Biochemist: A cysteine sits in a loop of this site, with lysine and arginine side chains nearby. The target is arsenate reductase from Embleya, and the binder is a 93-residue minibinder.

Target sequence: MEVWLNPACSKCRAAVDLLDAEGASYTVRRYLEEPPSGAGIEAVLGRLGLEPWDFTRLGEAVAAELGIADWGREAGDRARWVAALAAHPVLIQRPIITADDGHAVVGRSPEAVRSVLG

Starting binder: SKLRKEEVRERLIKLRDEMKRYMEENRNGEDEKEFEKLVKKLRELLDEVMKEKKKKYYDFLFENPDDDTVLRFLDFMLEKIDNGEDKDLLKNQ

Computed backbone of the complex, before any changes:
Amino acid sequence: MEVWLNPACSKCRAAVDLLDAEGASYTVRRYLEEPPSGAGIEAVLGRLGLEPWDFTRLGEAVAAELGIADWGREAGDRARWVAALAAHPVLIQRPIITADDGHAVVGRSPEAVRSVLG
Amino acid sequence: SKLRKEEVRERLIKLRDEMKRYMEENRNGEDEKEFEKLVKKLRELLDEVMKEKKKKYYDFLFENPDDDTVLRFLDFMLEKIDNGEDKDLLKNQ
């Protein structure tokens, strides 16, 4: 089990505290310090079952500066969104919990975190 | 009413300090009502001082806010003011 997190985020802390309380074994990736490649972002989106605009943090200042909320959200637009996420990892929604079977969730609620525990 | 840039800066600093204190006392976001109160104060300030065309972009900040993102946005605003780069963000005097 791998967790992509920002340790400054209270929801990330709550997620790992719940994993610890359930006795789960996991590794941590501080993705702001070790940014994923575009290919890494595509792989995670596939495991989540999400499009890139579904896990882009539009409330970040850089999102406003890019105007990314106004970008197209069709199949032909995916590459532009993935490139933006790779260039600006702060835009990536977190925490992301990838189970050992490759299934992933965005662990922003106790229910979502518990759903990877199997 | 319209605030002077100095008053906007002072209110942003106060909110940043309150947010830092909240995060120290609420490591896992335990006091949700206090967080919502701080977010509401920030939203009210931004609605008062930001150019109308910017509203749709900063409204995203409030759709599922995180403590670290709110703090980062406060730092962003203060940096723009301190660098004289607020002209495109804030309403004119």

Structural biologist: All structures and outcomes here come from computation, not from measurement. Each mutant is compared with the parent, meaning the best binder so far.

Biochemist: What do N28L and P65S do together?

Structural biologist: The modelled interface deteriorates sharply. Both lie in binder loops. N28 rests against target R13 and A14 and hydrogen bonds to D17, whereas leucine, with no polar side-chain group, keeps only R13. Serine loses the backbone hydrogen bond that P65 makes to target K11. Either loss could matter.

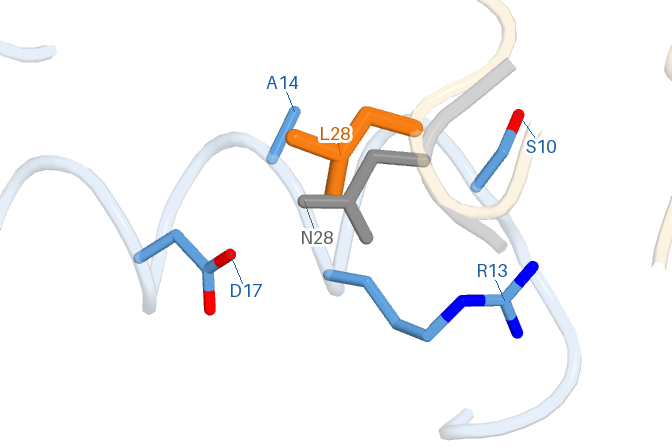
Binder N28L near target S10, R13, A14 and D17, with the old side chain gray, the new one orange and target residues blue. Only one of the repeated predictions is pictured each time, with dashes for its possible hydrogen bonds; a bond that most other predictions lack is treated as absent in the text.

Biochemist: How about D67Q with F73E, in helix 4?

Structural biologist: The modelled interface deteriorates badly. In the parent, D67 hydrogen bonds to the side chain and backbone of target S10, and F73 lies against target A61. The mutant cannot be placed reliably, so its contacts offer no explanation.

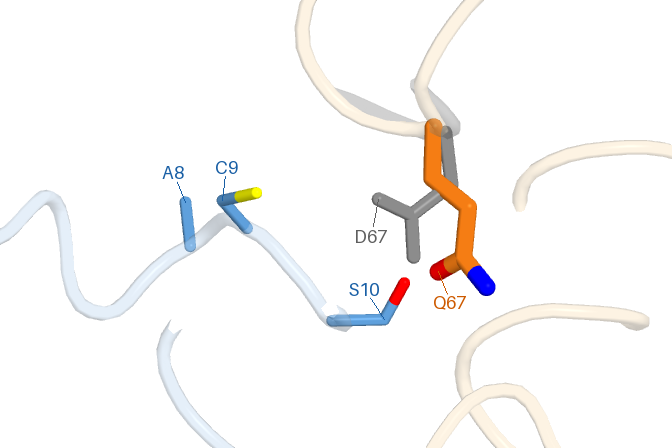
Binder D67Q, laid onto the parent's pose, beside target A8, C9 and S10.

Biochemist: And D68E, in the same helix?

Structural biologist: It causes a large deterioration in the modelled interface. Like aspartate, glutamate touches target A8 and the cysteine, C9, and pairs with R94, but the hydrogen bond to target N6 disappears. Binder D66 also loses target K11, and binder D67 loses the target S10 backbone. The extra methylene probably upsets a closely fitted group of carboxylates.

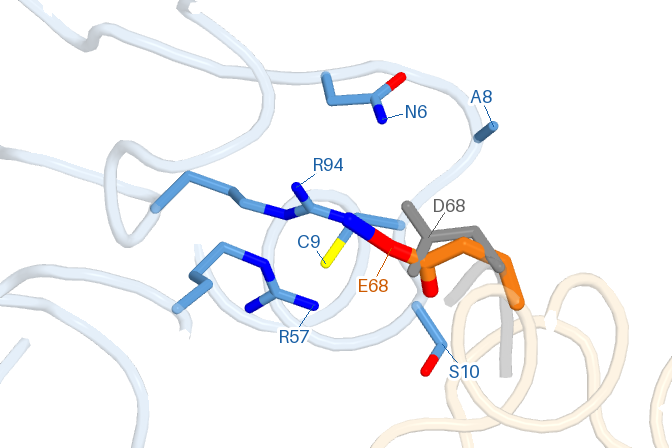
Binder D68E among target N6, A8, C9, S10, R57 and R94.

Biochemist: What happens with D66M?

Structural biologist: The modelled interface deteriorates. This loop aspartate forms salt bridges with target K11, R57, R94 and R108. Methionine finds no lasting partner and the binder shifts, suggesting that the negative charge helps locate it on this basic patch.

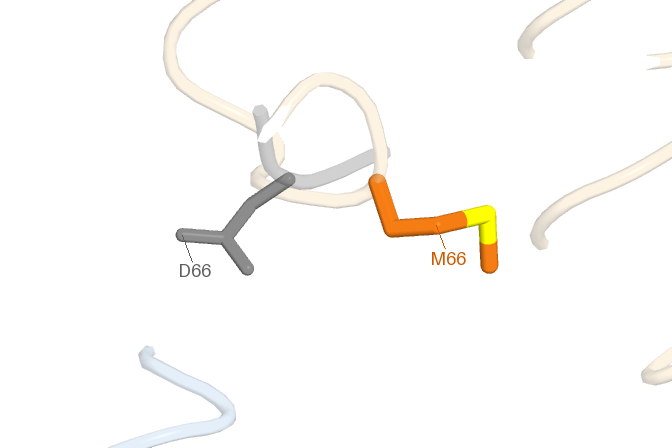
Binder D66M, with the parent laid onto the mutant's pose.

Biochemist: What about N64Q with K87E?

Structural biologist: The modelled interface is essentially unchanged, so the parent stays. Both are loop positions. N64 only grazes target K11 and R108, and glutamine similarly brushes target Q93 and R108. Binder position 87 has no consistent contact with either charge.

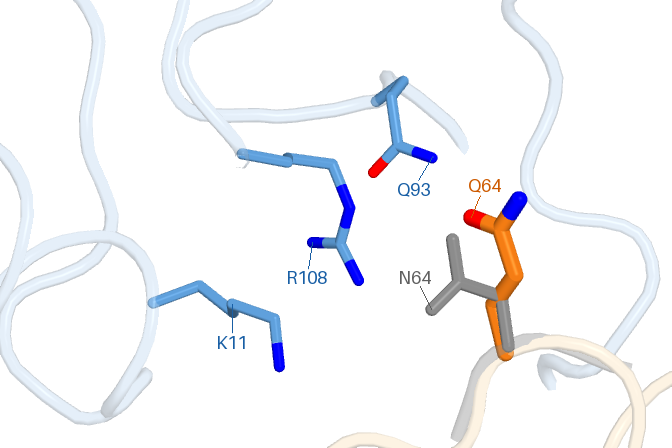
Binder N64Q near target K11, Q93 and R108.

Biochemist: What does F73M do?

Structural biologist: It improves the modelled interface, and this mutant becomes the parent. Methionine sits against target A61, as phenylalanine does. The gains appear in helix 3: binder Y57 reaches target G67, while binder Y58 meets target A64 and hydrogen bonds to E65. A flexible nonpolar side chain may let that neighbouring helix settle closer.

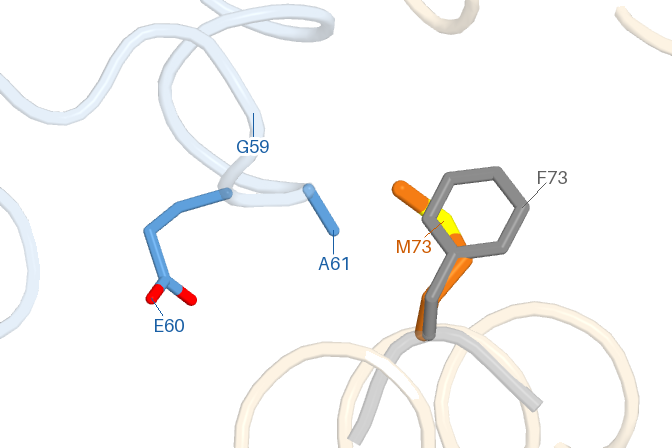
Binder F73M beside target G59, E60 and A61.

Biochemist: And N64D with T69S?

Structural biologist: The modelled interface improves, and both mutations join F73M in the parent. D64 turns glancing contacts with target K11 and R108 into salt bridges. In helix 4, S69 keeps threonine's hydrogen bonds to target R57 and E60 but gives up its packing against E60. The added charge is a plausible cause, since the earlier neutral glutamine makes no such bridges, but neither mutation is tested alone.

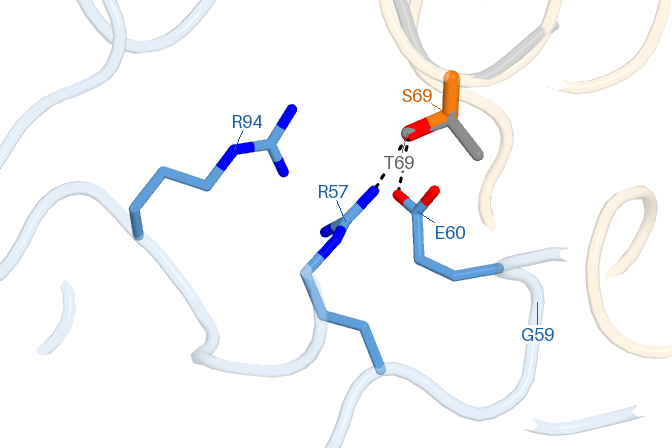
Binder T69S among target R57, G59, E60 and R94.

Biochemist: How does F76Q fare?

Structural biologist: The modelled interface deteriorates steeply. From helix 4, F76 covers target A61 and E65, while glutamine merely skims A61. Binder Y57 also loses its hold on target G67 and D70. The ring's broad nonpolar face seems to support packing beyond its own position.

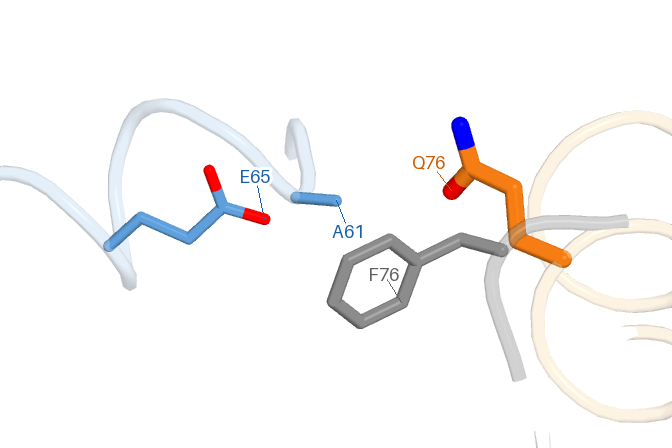
Binder F76Q beside target A61 and E65.

Biochemist: What comes of L61Y with M73E?

Structural biologist: A large deterioration of the modelled interface. In helix 3, tyrosine touches target G59 just as leucine does, but E73 loses methionine's contact with target A61, and binder Y57 loses target G67 and D70. A carboxylate probably suits alanine's methyl group poorly, though the bulkier tyrosine could contribute.

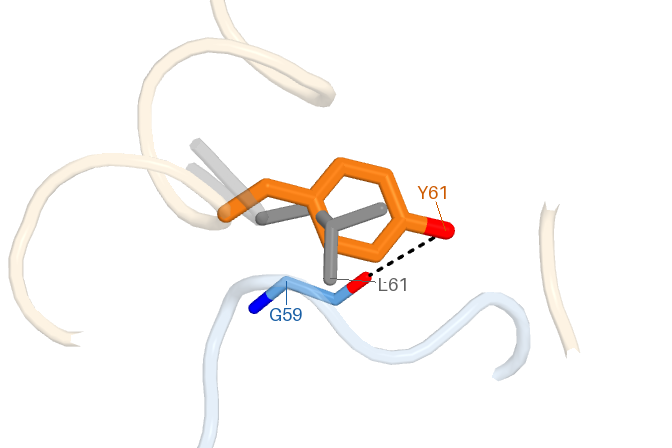
Binder L61Y next to target G59.

Biochemist: And D66W with S69Y?

Structural biologist: With this pair the modelled interface deteriorates. Tryptophan forfeits all of D66's salt bridges. Tyrosine lies against target R57, G59 and E60 without serine's hydrogen bonds. The binder moves, and its D67 now pairs with target R57 and R108 but also approaches the negative E60. Added bulk appears not to replace the polar contacts.

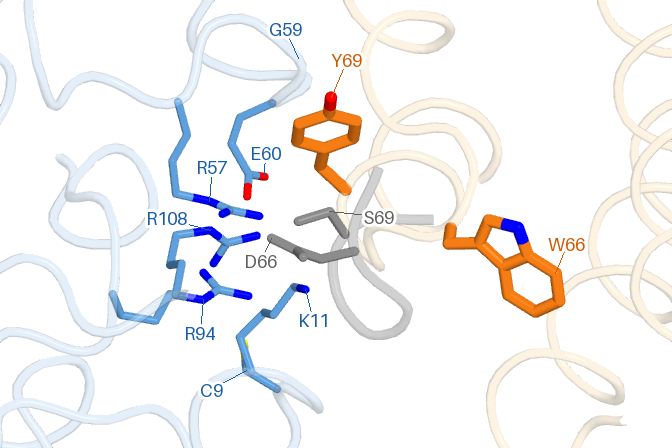
Binder S69Y and D66W with target C9, K11, R57, G59, E60, R94 and R108.

Biochemist: What about N28W with K80H?

Structural biologist: The modelled interface deteriorates. The binder repositions, and tryptophan trades target R13 and D17 for a patch including A14, A15, R108 and P110. In helix 4, histidine loses K80's salt bridge to target E65. The wider nonpolar contact apparently fails to offset the combined losses.

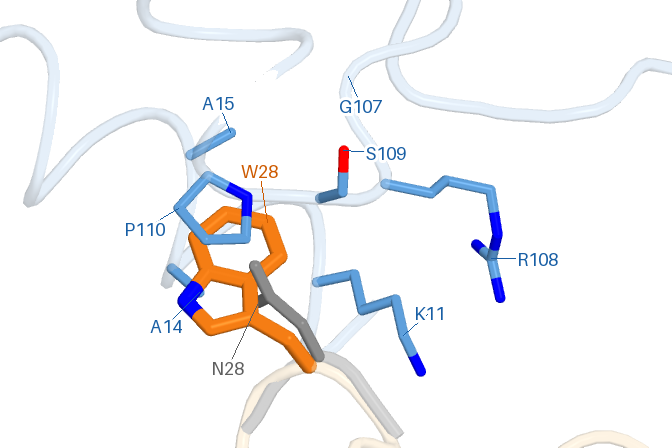
Binder N28W, with the parent laid onto the mutant's pose, near target residues including A14, A15, R108 and P110.

Biochemist: What does F76I give?

Structural biologist: The modelled interface deteriorates here too. Isoleucine hardly reaches target A61 and loses the ring's contact with E65, while binder Y57 and Y58 shed packing contacts. Taken with glutamine, this suggests that the position needs reach as well as nonpolar character.

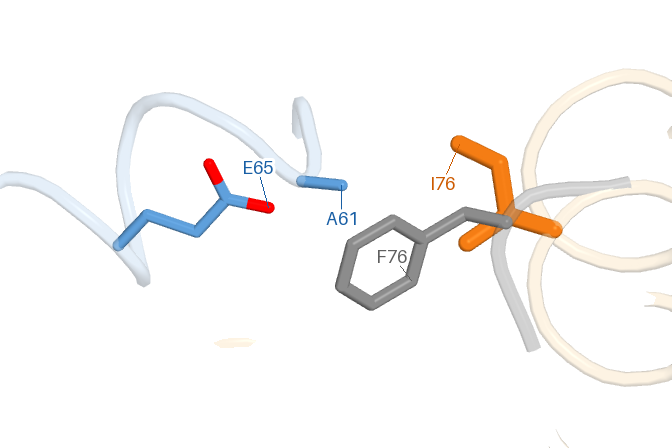
Binder F76I beside target A61 and E65.

Biochemist: And F60K, in helix 3?

Structural biologist: The modelled interface holds about level, and the parent keeps F60. Phenylalanine contacts target L58 and A69, and lysine retains only L58. Its long aliphatic stem may supply enough of the packing.

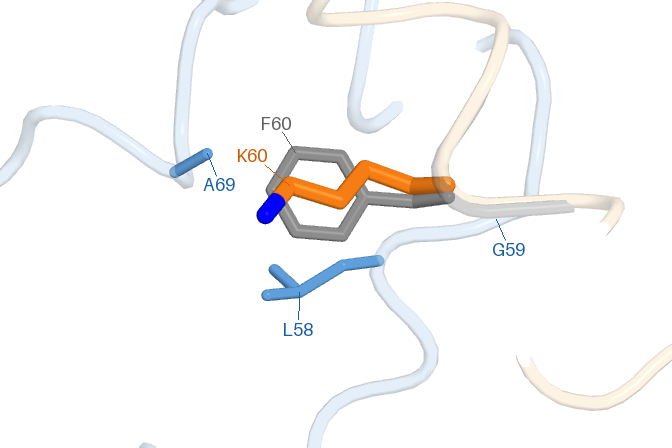
Binder F60K near target L58, G59 and A69.

Biochemist: What about F60L with D67P?

Structural biologist: Together they make the modelled interface deteriorate. Leucine keeps target L58 and loses A69. Proline lacks D67's hydrogen bonds to target S10, and binder D66 loses its bridge to target K11. Because F60K tolerates losing the same A69 contact, proline is the likelier cause, though it is not isolated.

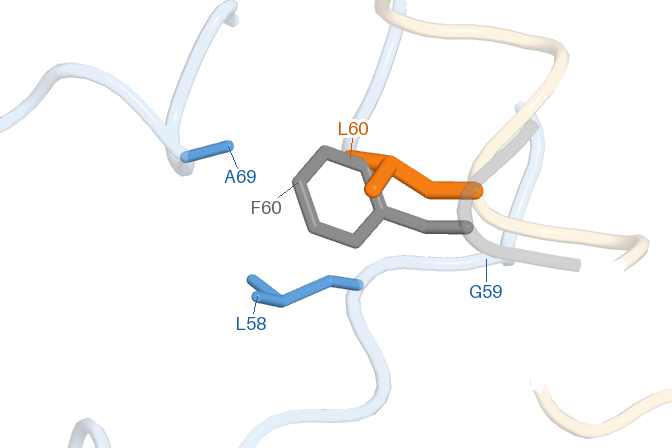
Binder F60L near target L58, G59 and A69.

Biochemist: How do D67K and R72Y fare?

Structural biologist: The modelled interface deteriorates severely. In the parent, D67 holds target S10, while R72, also in helix 4, pairs with target E60 and touches V90, despite lying near the positive R57 and R94. No dependable placement emerges for the mutant, so blaming either the reversed charge or the missing arginine is conjecture.

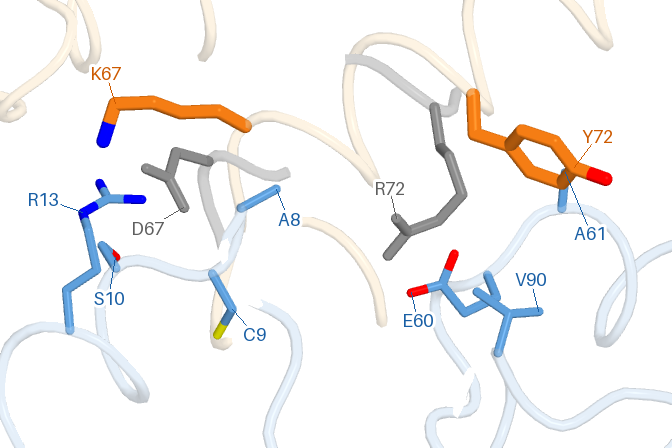
Binder R72Y and D67K with target residues including S10, R13, E60 and V90.

Biochemist: And N28Q with G29T?

Structural biologist: The modelled interface deteriorates. Glutamine loses N28's contact with target R13 and its hydrogen bond to D17, and threonine loses G29's faint touch on target S10. Binder R27 also leaves target R13. This loop may need the shorter amide, glycine's flexibility, or both.

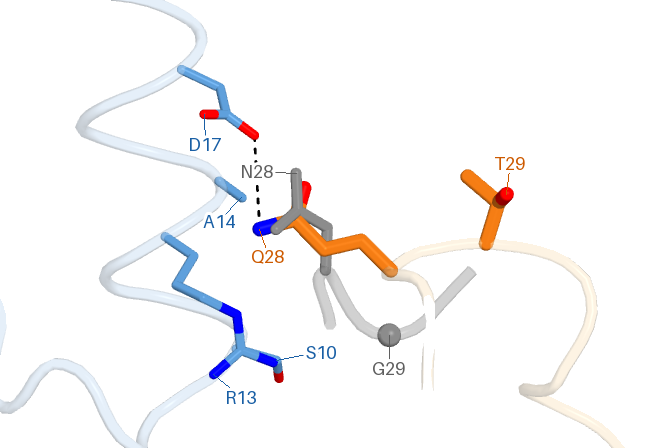
Binder N28Q and G29T near target S10, R13, A14 and D17.

Biochemist: Which design comes out best overall?

Structural biologist: The one carrying N64D, T69S and F73M. Its modelled interface improves greatly on the starting one and is predicted with confidence.

Final binder: SKLRKEEVRERLIKLRDEMKRYMEENRNGEDEKEFEKLVKKLRELLDEVMKEKKKKYYDFLFEDPDDDSVLRMLDFMLEKIDNGEDKDLLKNQ

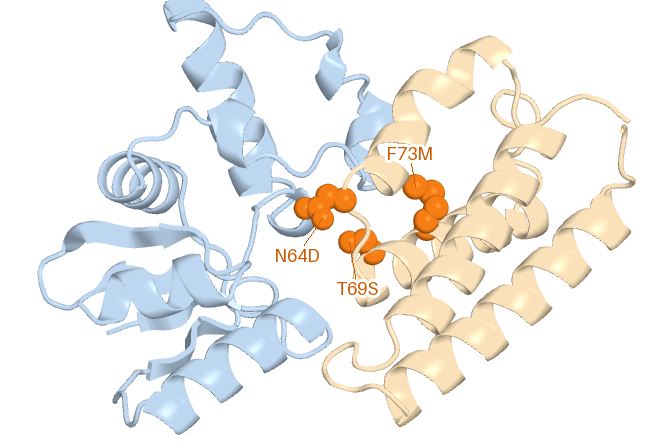
The whole final complex, with the target pale blue, the binder pale orange and side chains that differ from the start as orange spheres.

Biochemist: So what does this target want from a binder?

Structural biologist: The predictions favor short acidic side chains around the target's cysteine and basic patch. Binder D64 and D66 pair with the positive residues, D67 holds target S10, and D68 fits against target N6, C9 and R94. Beside them, the best design uses a small hydroxyl at 69 and arginine at 72 to engage target E60.

Against target A61, they favor methionine at binder position 73 and phenylalanine at 76, with binder Y57 and Y58 packing alongside. At the edges, binder N28 meets target D17, and binder K56 and K80 pair with target D70 and E65 respectively. Binder position 60 is more forgiving and accepts lysine.

The predictions argue against removing the binder's charge at 66, lengthening D68, or replacing the ring at 76 with a smaller side chain. Glutamate at 73 and replacements for N28 or D67 also look unfavorable, although that evidence comes only from paired mutations.